# Antibody substitutions against Tctex1 domain-containing protein 1

The target was Tctex1 domain-containing protein 1 from Trachymyrmex zeteki.

Target sequence: MEPQNPFKIDLVDKIVKSVMNNRLDEIAYDDAEATKLCGDIAAEIRRRVKKLNFDRHKIIVTVTIIEKASQSVETTLGFLWDSERDKYSVFSFEGRTFHAQCSVFGVYYE

Starting antibody Fv, numbered sequentially along each chain: VH: EVQLQQSGAELVKPGASVKLSCTASGFTITRYYMHWVKQRPEQGLEWIGRIDPKDGVTKYDPKFQGKATITADTSSNSAYLQLSSLTSEDTAVYYCSRSRDDNLLTYWGQGTLVTVSA VL: DIQMTQSPSSLSASLGGKVTITCKASQDIYIFIAWYQHKPGKGPRLLIHYEDSLRPGIPSRFSGSGSGRDYSFSISNLEPEDIATYYCLQAYGSPTFGGGTKLEIK

The predicted pose of the binder on its target:
Amino acid sequence: MEPQNPFKIDLVDKIVKSVMNNRLDEIAYDDAEATKLCGDIAAEIRRRVKKLNFDRHKIIVTVTIIEKASQSVETTLGFLWDSERDKYSVFSFEGRTFHAQCSVFGVYYE
Amino acid sequence: EVQLQQSGAELVKPGASVKLSCTASGFTITRYYMHWVKQRPEQGLEWIGRIDPKDGVTKYDPKFQGKATITADTSSNSAYLQLSSLTSEDTAVYYCSRSRDDNLLTYWGQGTLVTVSA
Amino acid sequence: DIQMTQSPSSLSASLGGKVTITCKASQDIYIFIAWYQHKPGKGPRLLIHYEDSLRPGIPSRFSGSGSGRDYSFSISNLEPEDIATYYCLQAYGSPTFGGGTKLEIK
């Protein structure tokens, strides 16, 4: 019933904040590099979270980078899930020329 | 290029105080935690504490509570370590370092030797 | 308060050889560990963080591994420049260092 090593939001938050801050601090938005940067951040976060060995959780990582160009973005999460077992972490970063967000989902499976 | 430049060696008498400085270049200290680490002669490294320069909030190892005071000056991009009521046990090299939210000490200064001698 | 027990306290090895240094934490530190090289007159140099991640510019002959409470650091193809003292650091809580390992090359 209860996993031995459940998804621990505080550990995931620590990893996400570290990776996002380390990779995004002091840079400017670069249209040519944005896709690779998102992929690199997501892959590093996935790899580190995998090492925590959360029992019976599938891990999904999303990374978004949005250039500041006088636009607005609204994001809403809607789910049907088990609130006792399914967890997530969200971190937002604001650079000088862009916004970024990372979401990590731990989706429990039986 | 990220650098942490520390003030020069200090020779001080027991019972006095000393204030060491650590000046950052290549980054703005308000984006990081600034840490201080002690190394006594032929001994290992001891974490003293840290400051968040953005709001001045500090955290100390209990062994240094009352001994060490960490401050920061954002206008000079510098962190400081003040040591009070000096004894021979305070003779050491003191390092400054920086971290993000994860307390991983990524860059270090060159160290400042403090010698406490009658 | 998390204690880090580092072994051995000193090592002597040959050029081109391999050495391994271990750190055991008093509790789970969930890969929040770093390894430092420290030479006299200089500040410590971060080699590896998050258990096995090399810093940019650090040669791949340096490696790390481990999980939970038990972590290892290895240097292969030893070179004269590797003469130094090495430290682990846990950063899961308030930072604490291992006792250090002095490496000499004979």

All structures and effects on binding reported here came from computation, not from experiment.

## The heavy- and light-chain loops

Step 1 combined heavy-chain D101Y in CDR-H3 with light-chain S53L in CDR-L2. Asp101 had grazed target Lys17 and Asn21, and Ser53 had hydrogen-bonded to target Arg47 and Arg48. Built from the starting design, the variant was the weaker predicted binder and was dropped. It could not be placed reliably on the target. Leucine lacks serine's hydroxyl, a possible cost, but the two substitutions were not separated.

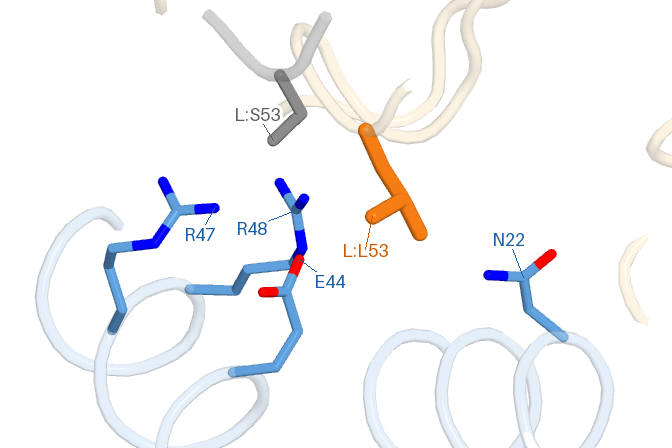
Light-chain S53L near target Asn22, Glu44, Arg47 and Arg48, with the old side chain gray, the new one orange and target residues blue. Dashes in these pictures mark polar contacts in a single prediction; some don't hold up in repeat predictions, and the text doesn't count them.

Step 2 made heavy-chain Y32P in CDR-H1 and light-chain F32L/Y92R in CDR-L1 and CDR-L3. Tyr32 had hydrogen-bonded to target Asp25, and Phe32 had rested against target Lys14 and Ile15. Tyr92 had covered target Leu11, its backbone hydrogen-bonding to Lys14. Judged against the starting design, the set greatly diminished predicted binding and left no dependable pose. Removing aromatic rings while bringing a positive charge near Lys14 may have contributed.

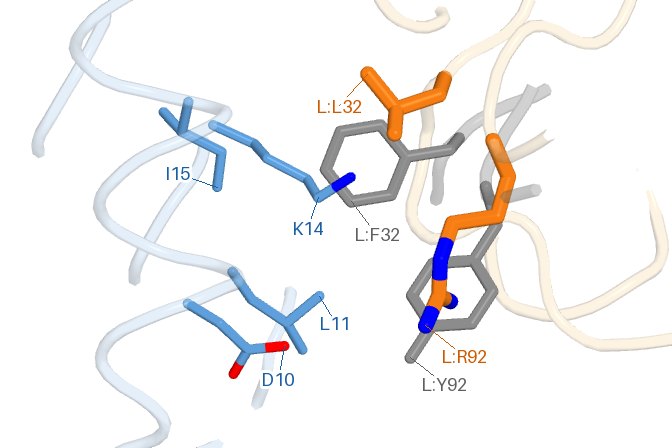
Light-chain F32L/Y92R beside target Asp10, Leu11, Lys14 and Ile15.

Step 3 tested heavy-chain R31K in CDR-H1, where arginine had formed salt bridges with Asp25 and Glu26 in a target loop. The variant roughly matched the starting design as a predicted binder and was not kept. Lys31 only brushed target Glu94, but heavy-chain Arg98 now paired with Asp25 and light-chain His49 met target Asn22, perhaps compensating.

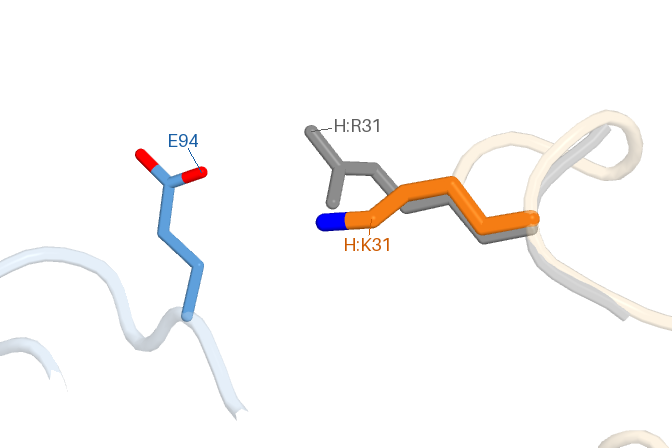
Heavy-chain R31K near target Glu94, with the old binder laid onto the new pose.

Step 4 joined heavy-chain R100T in CDR-H3 to light-chain F32L/Y50E. Arg100 had lain against target Asn21 and salt-bridged Asp25, while Phe32 had covered Lys14 and Ile15. Tyr50, in CDR-L2, had contacted target Ser18 and Arg48, hydrogen-bonding to the serine. The predicted outcome was a large loss of affinity, with no reliable pose. Leucine and glutamate probably could not replace the broad rings lying on the target's helices, although R100T may have shared the blame.

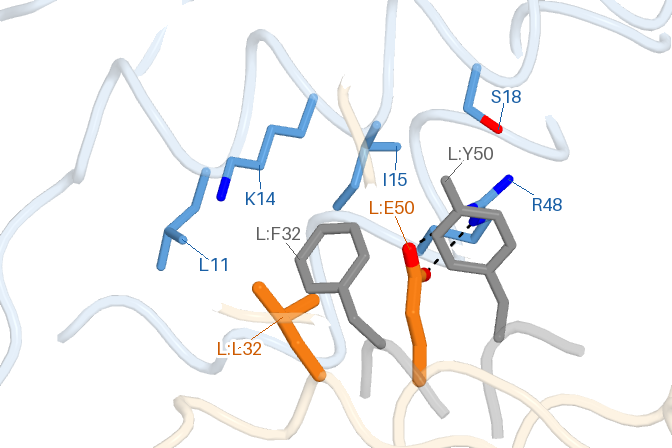
Light-chain F32L/Y50E with target Leu11, Lys14, Ile15, Ser18 and Arg48.

Step 5 made heavy-chain R100Q/D101Y, replacing the arginine that reached target Asn21 and Asp25 and the aspartate that skirted Lys17 and Asn21. This variant was the stronger predicted binder and became the best design so far. Gln100 lay against target Ser18 and Asn21 and hydrogen-bonded to the latter, while Tyr101 packed against Lys17. A neutral amide beside polar residues and a ring along a lysine's hydrocarbon stem plausibly outweighed the lost salt bridges, including that of heavy-chain Arg31 to Glu26. Neither substitution could be credited alone.

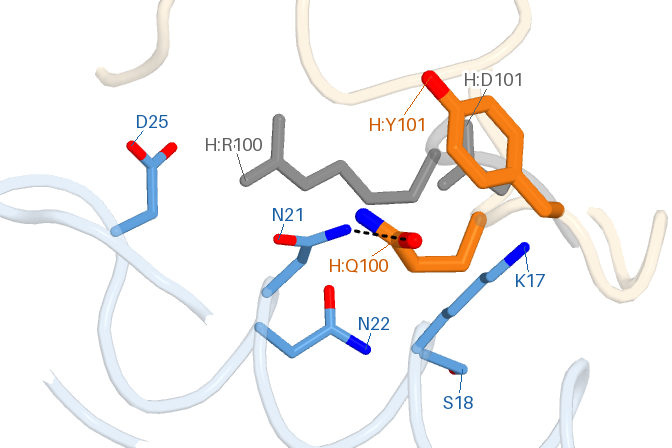
Heavy-chain R100Q/D101Y with target Lys17, Ser18, Asn21, Asn22 and Asp25.

Step 6 paired heavy-chain D102G in CDR-H3 with light-chain H49Y in the framework. Asp102 had hydrogen-bonded to target Ser18, and His49 had made marginal contact with Arg48. Relative to the best design so far, the pair sharply reduced predicted binding, and the pose became uncertain. Glycine may have cost a hydrogen bond and loosened the loop, or tyrosine may have crowded the interface.

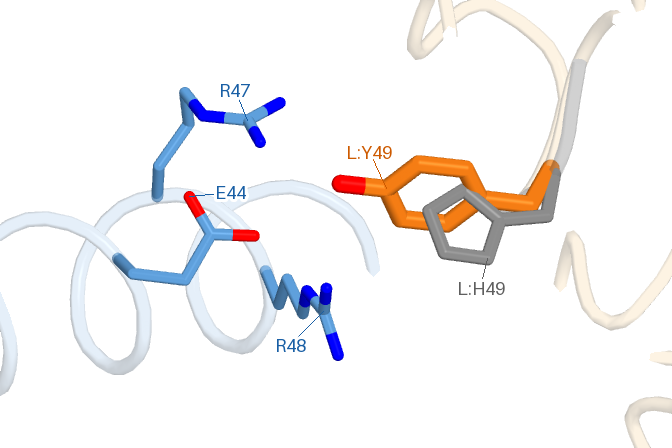
Light-chain H49Y near target Glu44, Arg47 and Arg48, with the variant laid onto the earlier design's pose.

Step 7 introduced heavy-chain R31N/Y32S/Y101F. Arg31 had salt-bridged target Asp25 and touched Phe93, Tyr32 had hydrogen-bonded to Asp25, and Tyr101 had rested on Lys17. The best design so far remained the better predicted binder. Asn31 offered Asp25 only a hydrogen bond, Ser32 made no lasting contact, and Gln100 lost its hydrogen bond to Asn21. Since Phe101 still covered Lys17 and added Asn21, the weaker hold on the acidic loop seemed the likelier cause.

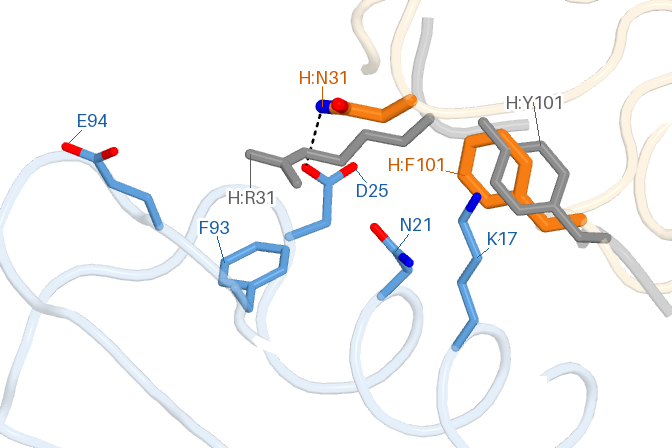
Heavy-chain R31N/Y101F with target Lys17, Asn21, Asp25, Phe93 and Glu94.

## CDR-L1 and CDR-L2 at the target helices

Step 8 made light-chain Y30F/D52P. Tyr30, in CDR-L1, had lain against target Lys8 and Leu11, and Asp52, in CDR-L2, had salt-bridged Lys51. Predicted affinity fell steeply, and no trustworthy pose emerged. Phenylalanine kept the ring, so proline, which removes the charge and constrains the backbone, was the more plausible culprit.

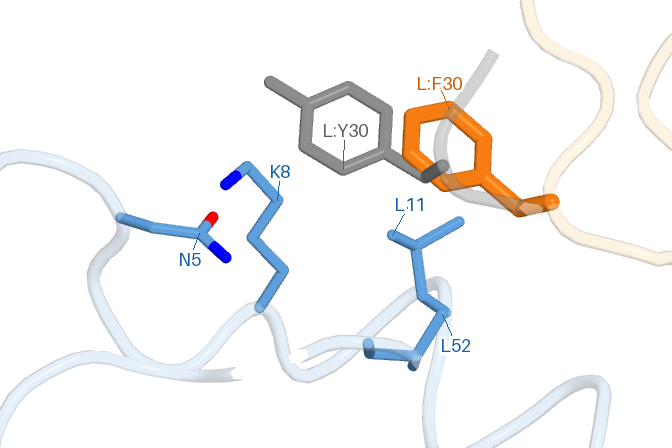
Light-chain Y30F with target Asn5, Lys8, Leu11 and Leu52.

Step 9 tested light-chain S53L alone, at the serine that hydrogen-bonded to target Arg47. The variant was a weaker predicted binder than the best design so far. Leu53 merely grazed Arg48, suggesting that a polar contact had been given up for little packing on this charged surface.

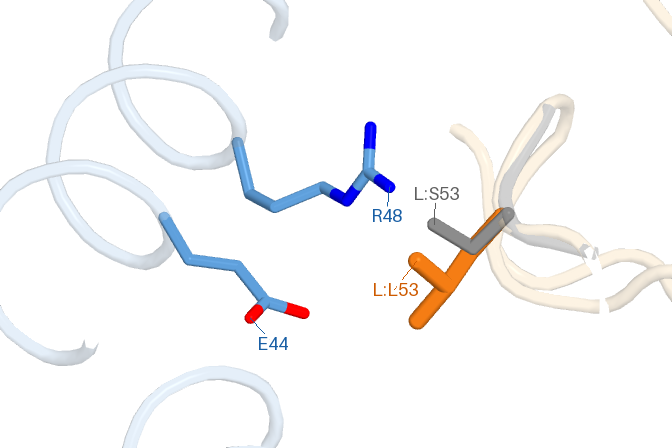
Light-chain S53L near target Glu44 and Arg48, with the old binder laid onto the new pose.

Step 10 introduced light-chain F32I/E51Q/S53D. Phe32 had covered target Leu11, Lys14 and Ile15, Glu51 in CDR-L2 had just reached Lys51, and Ser53 had bonded to Arg47. Judged against the best design so far, the set diminished predicted binding. Asp53 formed salt bridges with Arg47, Arg48 and Lys51, and Gln51 stayed marginal. However, Ile32 kept only a faint contact with Leu11, and heavy-chain Gln100 lost its hydrogen bond to Asn21. The added charge pairs apparently did not make up for these losses.

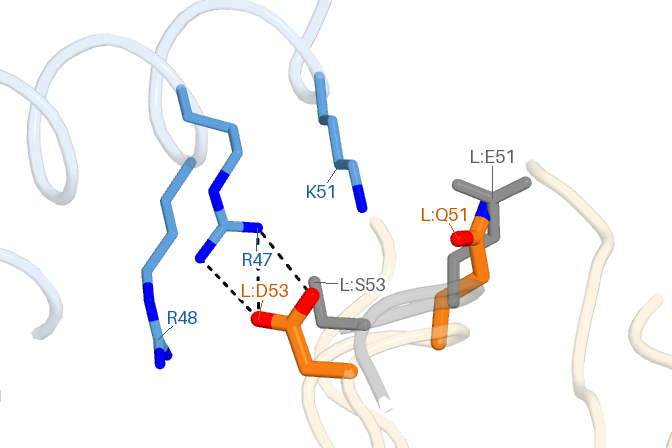
Light-chain E51Q/S53D facing target Arg47, Arg48 and Lys51.

Step 11 made light-chain I31F in CDR-L1, where isoleucine had packed against target Lys51 and Leu52. The variant was predicted to outperform the best design so far and replaced it. Phe31 kept the same partners, and its neighbor Tyr30 now also reached Leu52. Heavy-chain contacts shifted too, with Tyr32 settling against Asp25 and Gln100 losing its hydrogen bond to Asn21. The broader ring probably covered the leucine and the lysine's stem more fully.

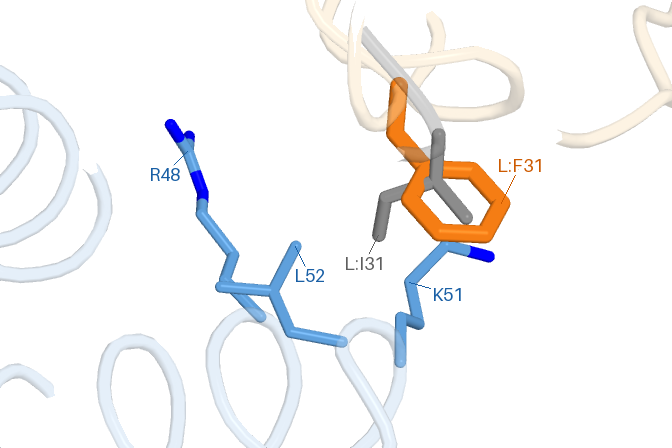
Light-chain I31F with target Arg48, Lys51 and Leu52.

## CDR-H3 and light-chain position 53

Step 12 combined heavy-chain Q100R/L105I with light-chain S53L. Gln100 had rested on target Asn21, Leu105 had no stable target contact, and Ser53 had bonded to Arg47. The predicted result was a large loss of affinity. Arg100 regained the Asp25 salt bridge, contacted Asn22 and hydrogen-bonded to the Asn21 backbone, but heavy-chain Tyr32 no longer packed against Asp25. Ile105 stayed clear of the target, and Leu53 only skimmed Glu44, Arg47 and Arg48. These contacts did not explain the size of the drop.

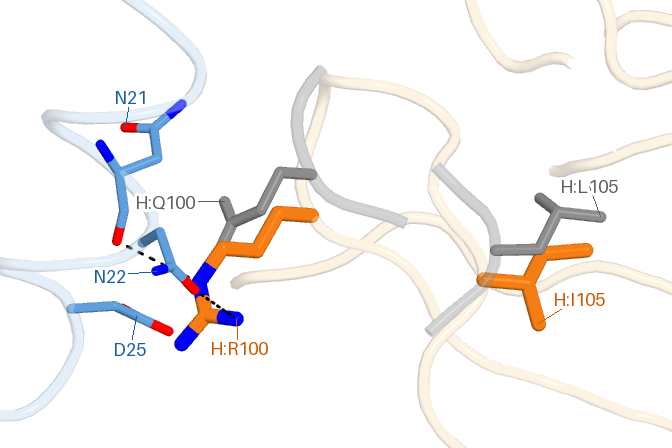
Heavy-chain Q100R/L105I with target Asn21, Asn22 and Asp25.

Step 13 made heavy-chain Q100R and light-chain S53L, changing the same partners of target Asn21 and Arg47 while keeping Leu105. This variant was a weaker predicted binder than the best design so far. Arg100 again paired with Asp25, but Leu53 made only glancing contacts and light-chain Asp52 lost its salt bridge to Arg47. S53L alone had already been unfavorable, so arginine's effect remained unresolved. The milder decline than in step 12 suggested that L105I had carried an indirect cost, perhaps through loop shape.

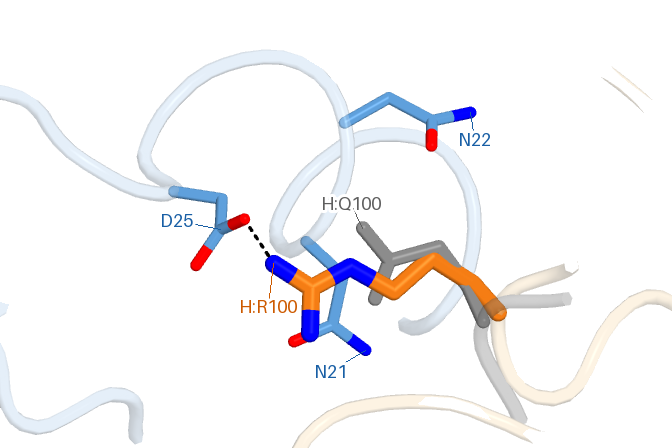
Heavy-chain Q100R with target Asn21, Asn22 and Asp25.

Step 14 paired heavy-chain T106S, at a CDR-H3 position without persistent target contact, with light-chain S53L at the Arg47 contact. Compared with the best design so far, the pair weakened predicted binding. Ser106 remained off the target, and Leu53 lay against Asn22. Heavy-chain Tyr32 lost its packing on Asp25, as did light-chain Tyr30 on Leu52. Once again, leucine appeared a poor exchange for serine's hydrogen bond.

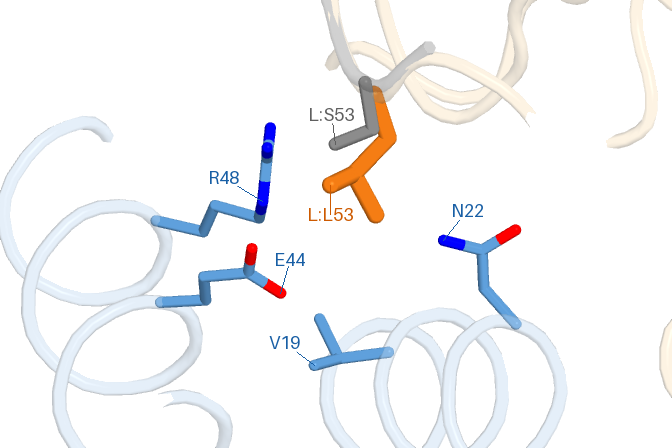
Light-chain S53L with target Val19, Asn22, Glu44 and Arg48, the old binder laid onto the new pose.

## The basic helix, aromatic contacts and acidic loop

Step 15 introduced light-chain H49E/Y50E/D52Q. His49 had grazed target Arg48, and Asp52 had salt-bridged Arg47 and Lys51. Tyr50 had packed against Ile15, Arg48 and Lys51 and hydrogen-bonded to the Arg48 backbone. The best design so far remained by far the better predicted binder, and the variant had no credible pose. Extra negative charge near the basic helix apparently could not replace a well-seated ring and established salt bridges.

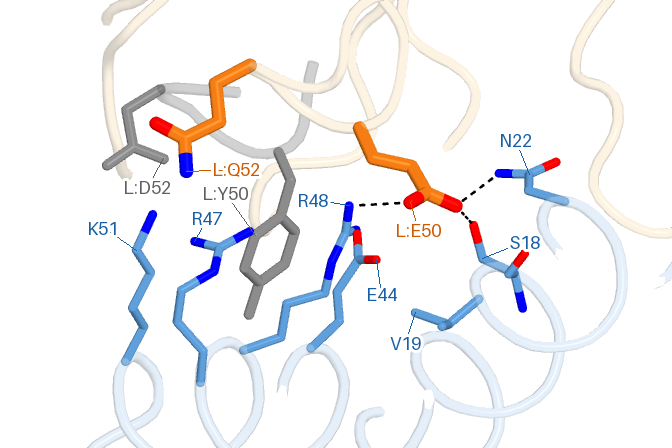
Light-chain Y50E/D52Q with target Ser18, Val19, Asn22, Glu44, Arg47, Arg48 and Lys51.

Step 16 joined heavy-chain R31N to light-chain F32M. Arg31 had salt-bridged target Asp25, and Phe32 had covered Lys14 and Ile15. The prediction was a large loss of affinity, without a dependable pose. R31N had been compatible with a defined pose in step 7, which pointed tentatively to flexible methionine being a poor replacement for the flat ring.

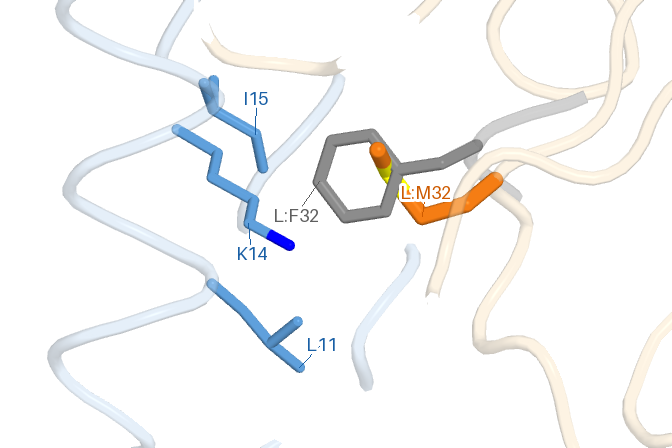
Light-chain F32M with target Leu11, Lys14 and Ile15.

Step 17 made heavy-chain Y32M/Y33D and light-chain E51D. Tyr32 had packed against and hydrogen-bonded to target Asp25, Tyr33 in CDR-H1 had no lasting contact, and Glu51 had salt-bridged Lys51. The variant was the stronger predicted binder and became the best design so far. Asp51 kept the salt bridge and also packed against Lys51, while heavy-chain Gln100 gained a hydrogen bond to the Asn21 backbone. Met32 only brushed Asp25, and Asp33 made no stable contact. The shorter acid may have fitted more snugly, but no substitution was isolated.

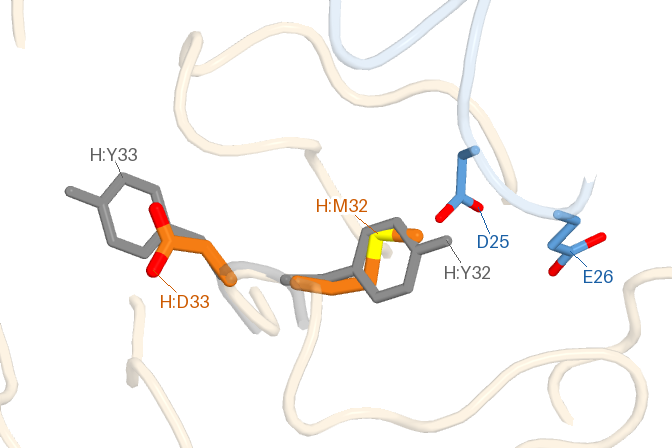
Heavy-chain Y32M/Y33D near target Asp25 and Glu26.

Step 18 paired heavy-chain F27N in CDR-H1 with light-chain F31L. Phe27 had skirted target Glu26, and Phe31 had covered Lys51 and Leu52. Judged against the best design so far, the pair greatly diminished predicted binding. Asn27 lightly touched Asp25 and Glu26. Leu31 kept both partners, but light-chain Tyr30 lost Leu52 and Asp51 no longer packed against Lys51. This fitted the advantage of phenylalanine over isoleucine in step 11, although losing Phe27 may also have unsettled its loop.

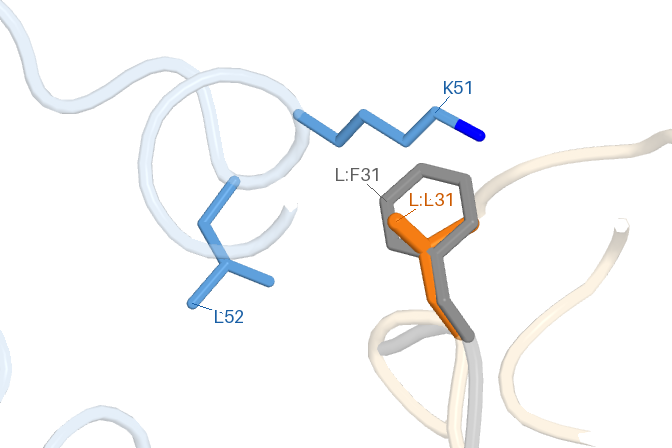
Light-chain F31L with target Lys51 and Leu52.

## The interface as a whole

The best design overall came from step 17 and carried heavy-chain Y32M/Y33D/R100Q/D101Y and light-chain I31F/E51D. It was predicted to bind far better than the starting design, with a confidently modelled interface.

Final design: VH: EVQLQQSGAELVKPGASVKLSCTASGFTITRMDMHWVKQRPEQGLEWIGRIDPKDGVTKYDPKFQGKATITADTSSNSAYLQLSSLTSEDTAVYYCSRSQYDNLLTYWGQGTLVTVSA VL: DIQMTQSPSSLSASLGGKVTITCKASQDIYFFIAWYQHKPGKGPRLLIHYDDSLRPGIPSRFSGSGSGRDYSFSISNLEPEDIATYYCLQAYGSPTFGGGTKLEIK

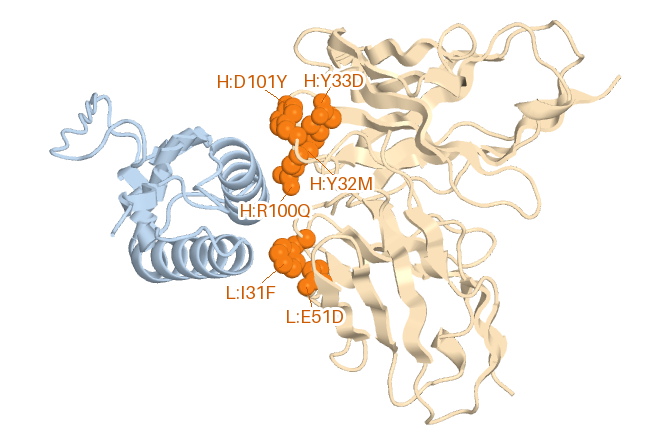
The final complex, with the target pale blue, the binder pale orange and side chains that differ from the start shown as orange spheres.

The predictions favored light-chain aromatic rings across the target's helices: Tyr30 on Leu11 and Leu52, Phe31 on Lys51 and Leu52, Phe32 on Lys14 and Ile15, Tyr50 on Ile15, Arg48 and Lys51, and Tyr92 on Leu11 and Lys14. Beside them, target Arg47 and Lys51 suited short acidic or polar partners, supplied by light-chain Asp51, Asp52 and Ser53.

On the heavy chain, the favored arrangement placed neutral Gln100 at target Asn21 and Asn22, aromatic Tyr101 on Lys17, and Asp102 hydrogen-bonding to Ser18 and Asn22. Arg31 paired with the acidic Asp25 and Glu26, although lysine did about as well at that position.

The predictions argued against leucine at light-chain position 53 and, with less certainty because other substitutions accompanied them, against non-aromatic residues at light-chain positions 32 and 50, proline in the contacting loops and glycine at heavy-chain position 102. They favored keeping the aromatic packing over trading it for additional salt bridges.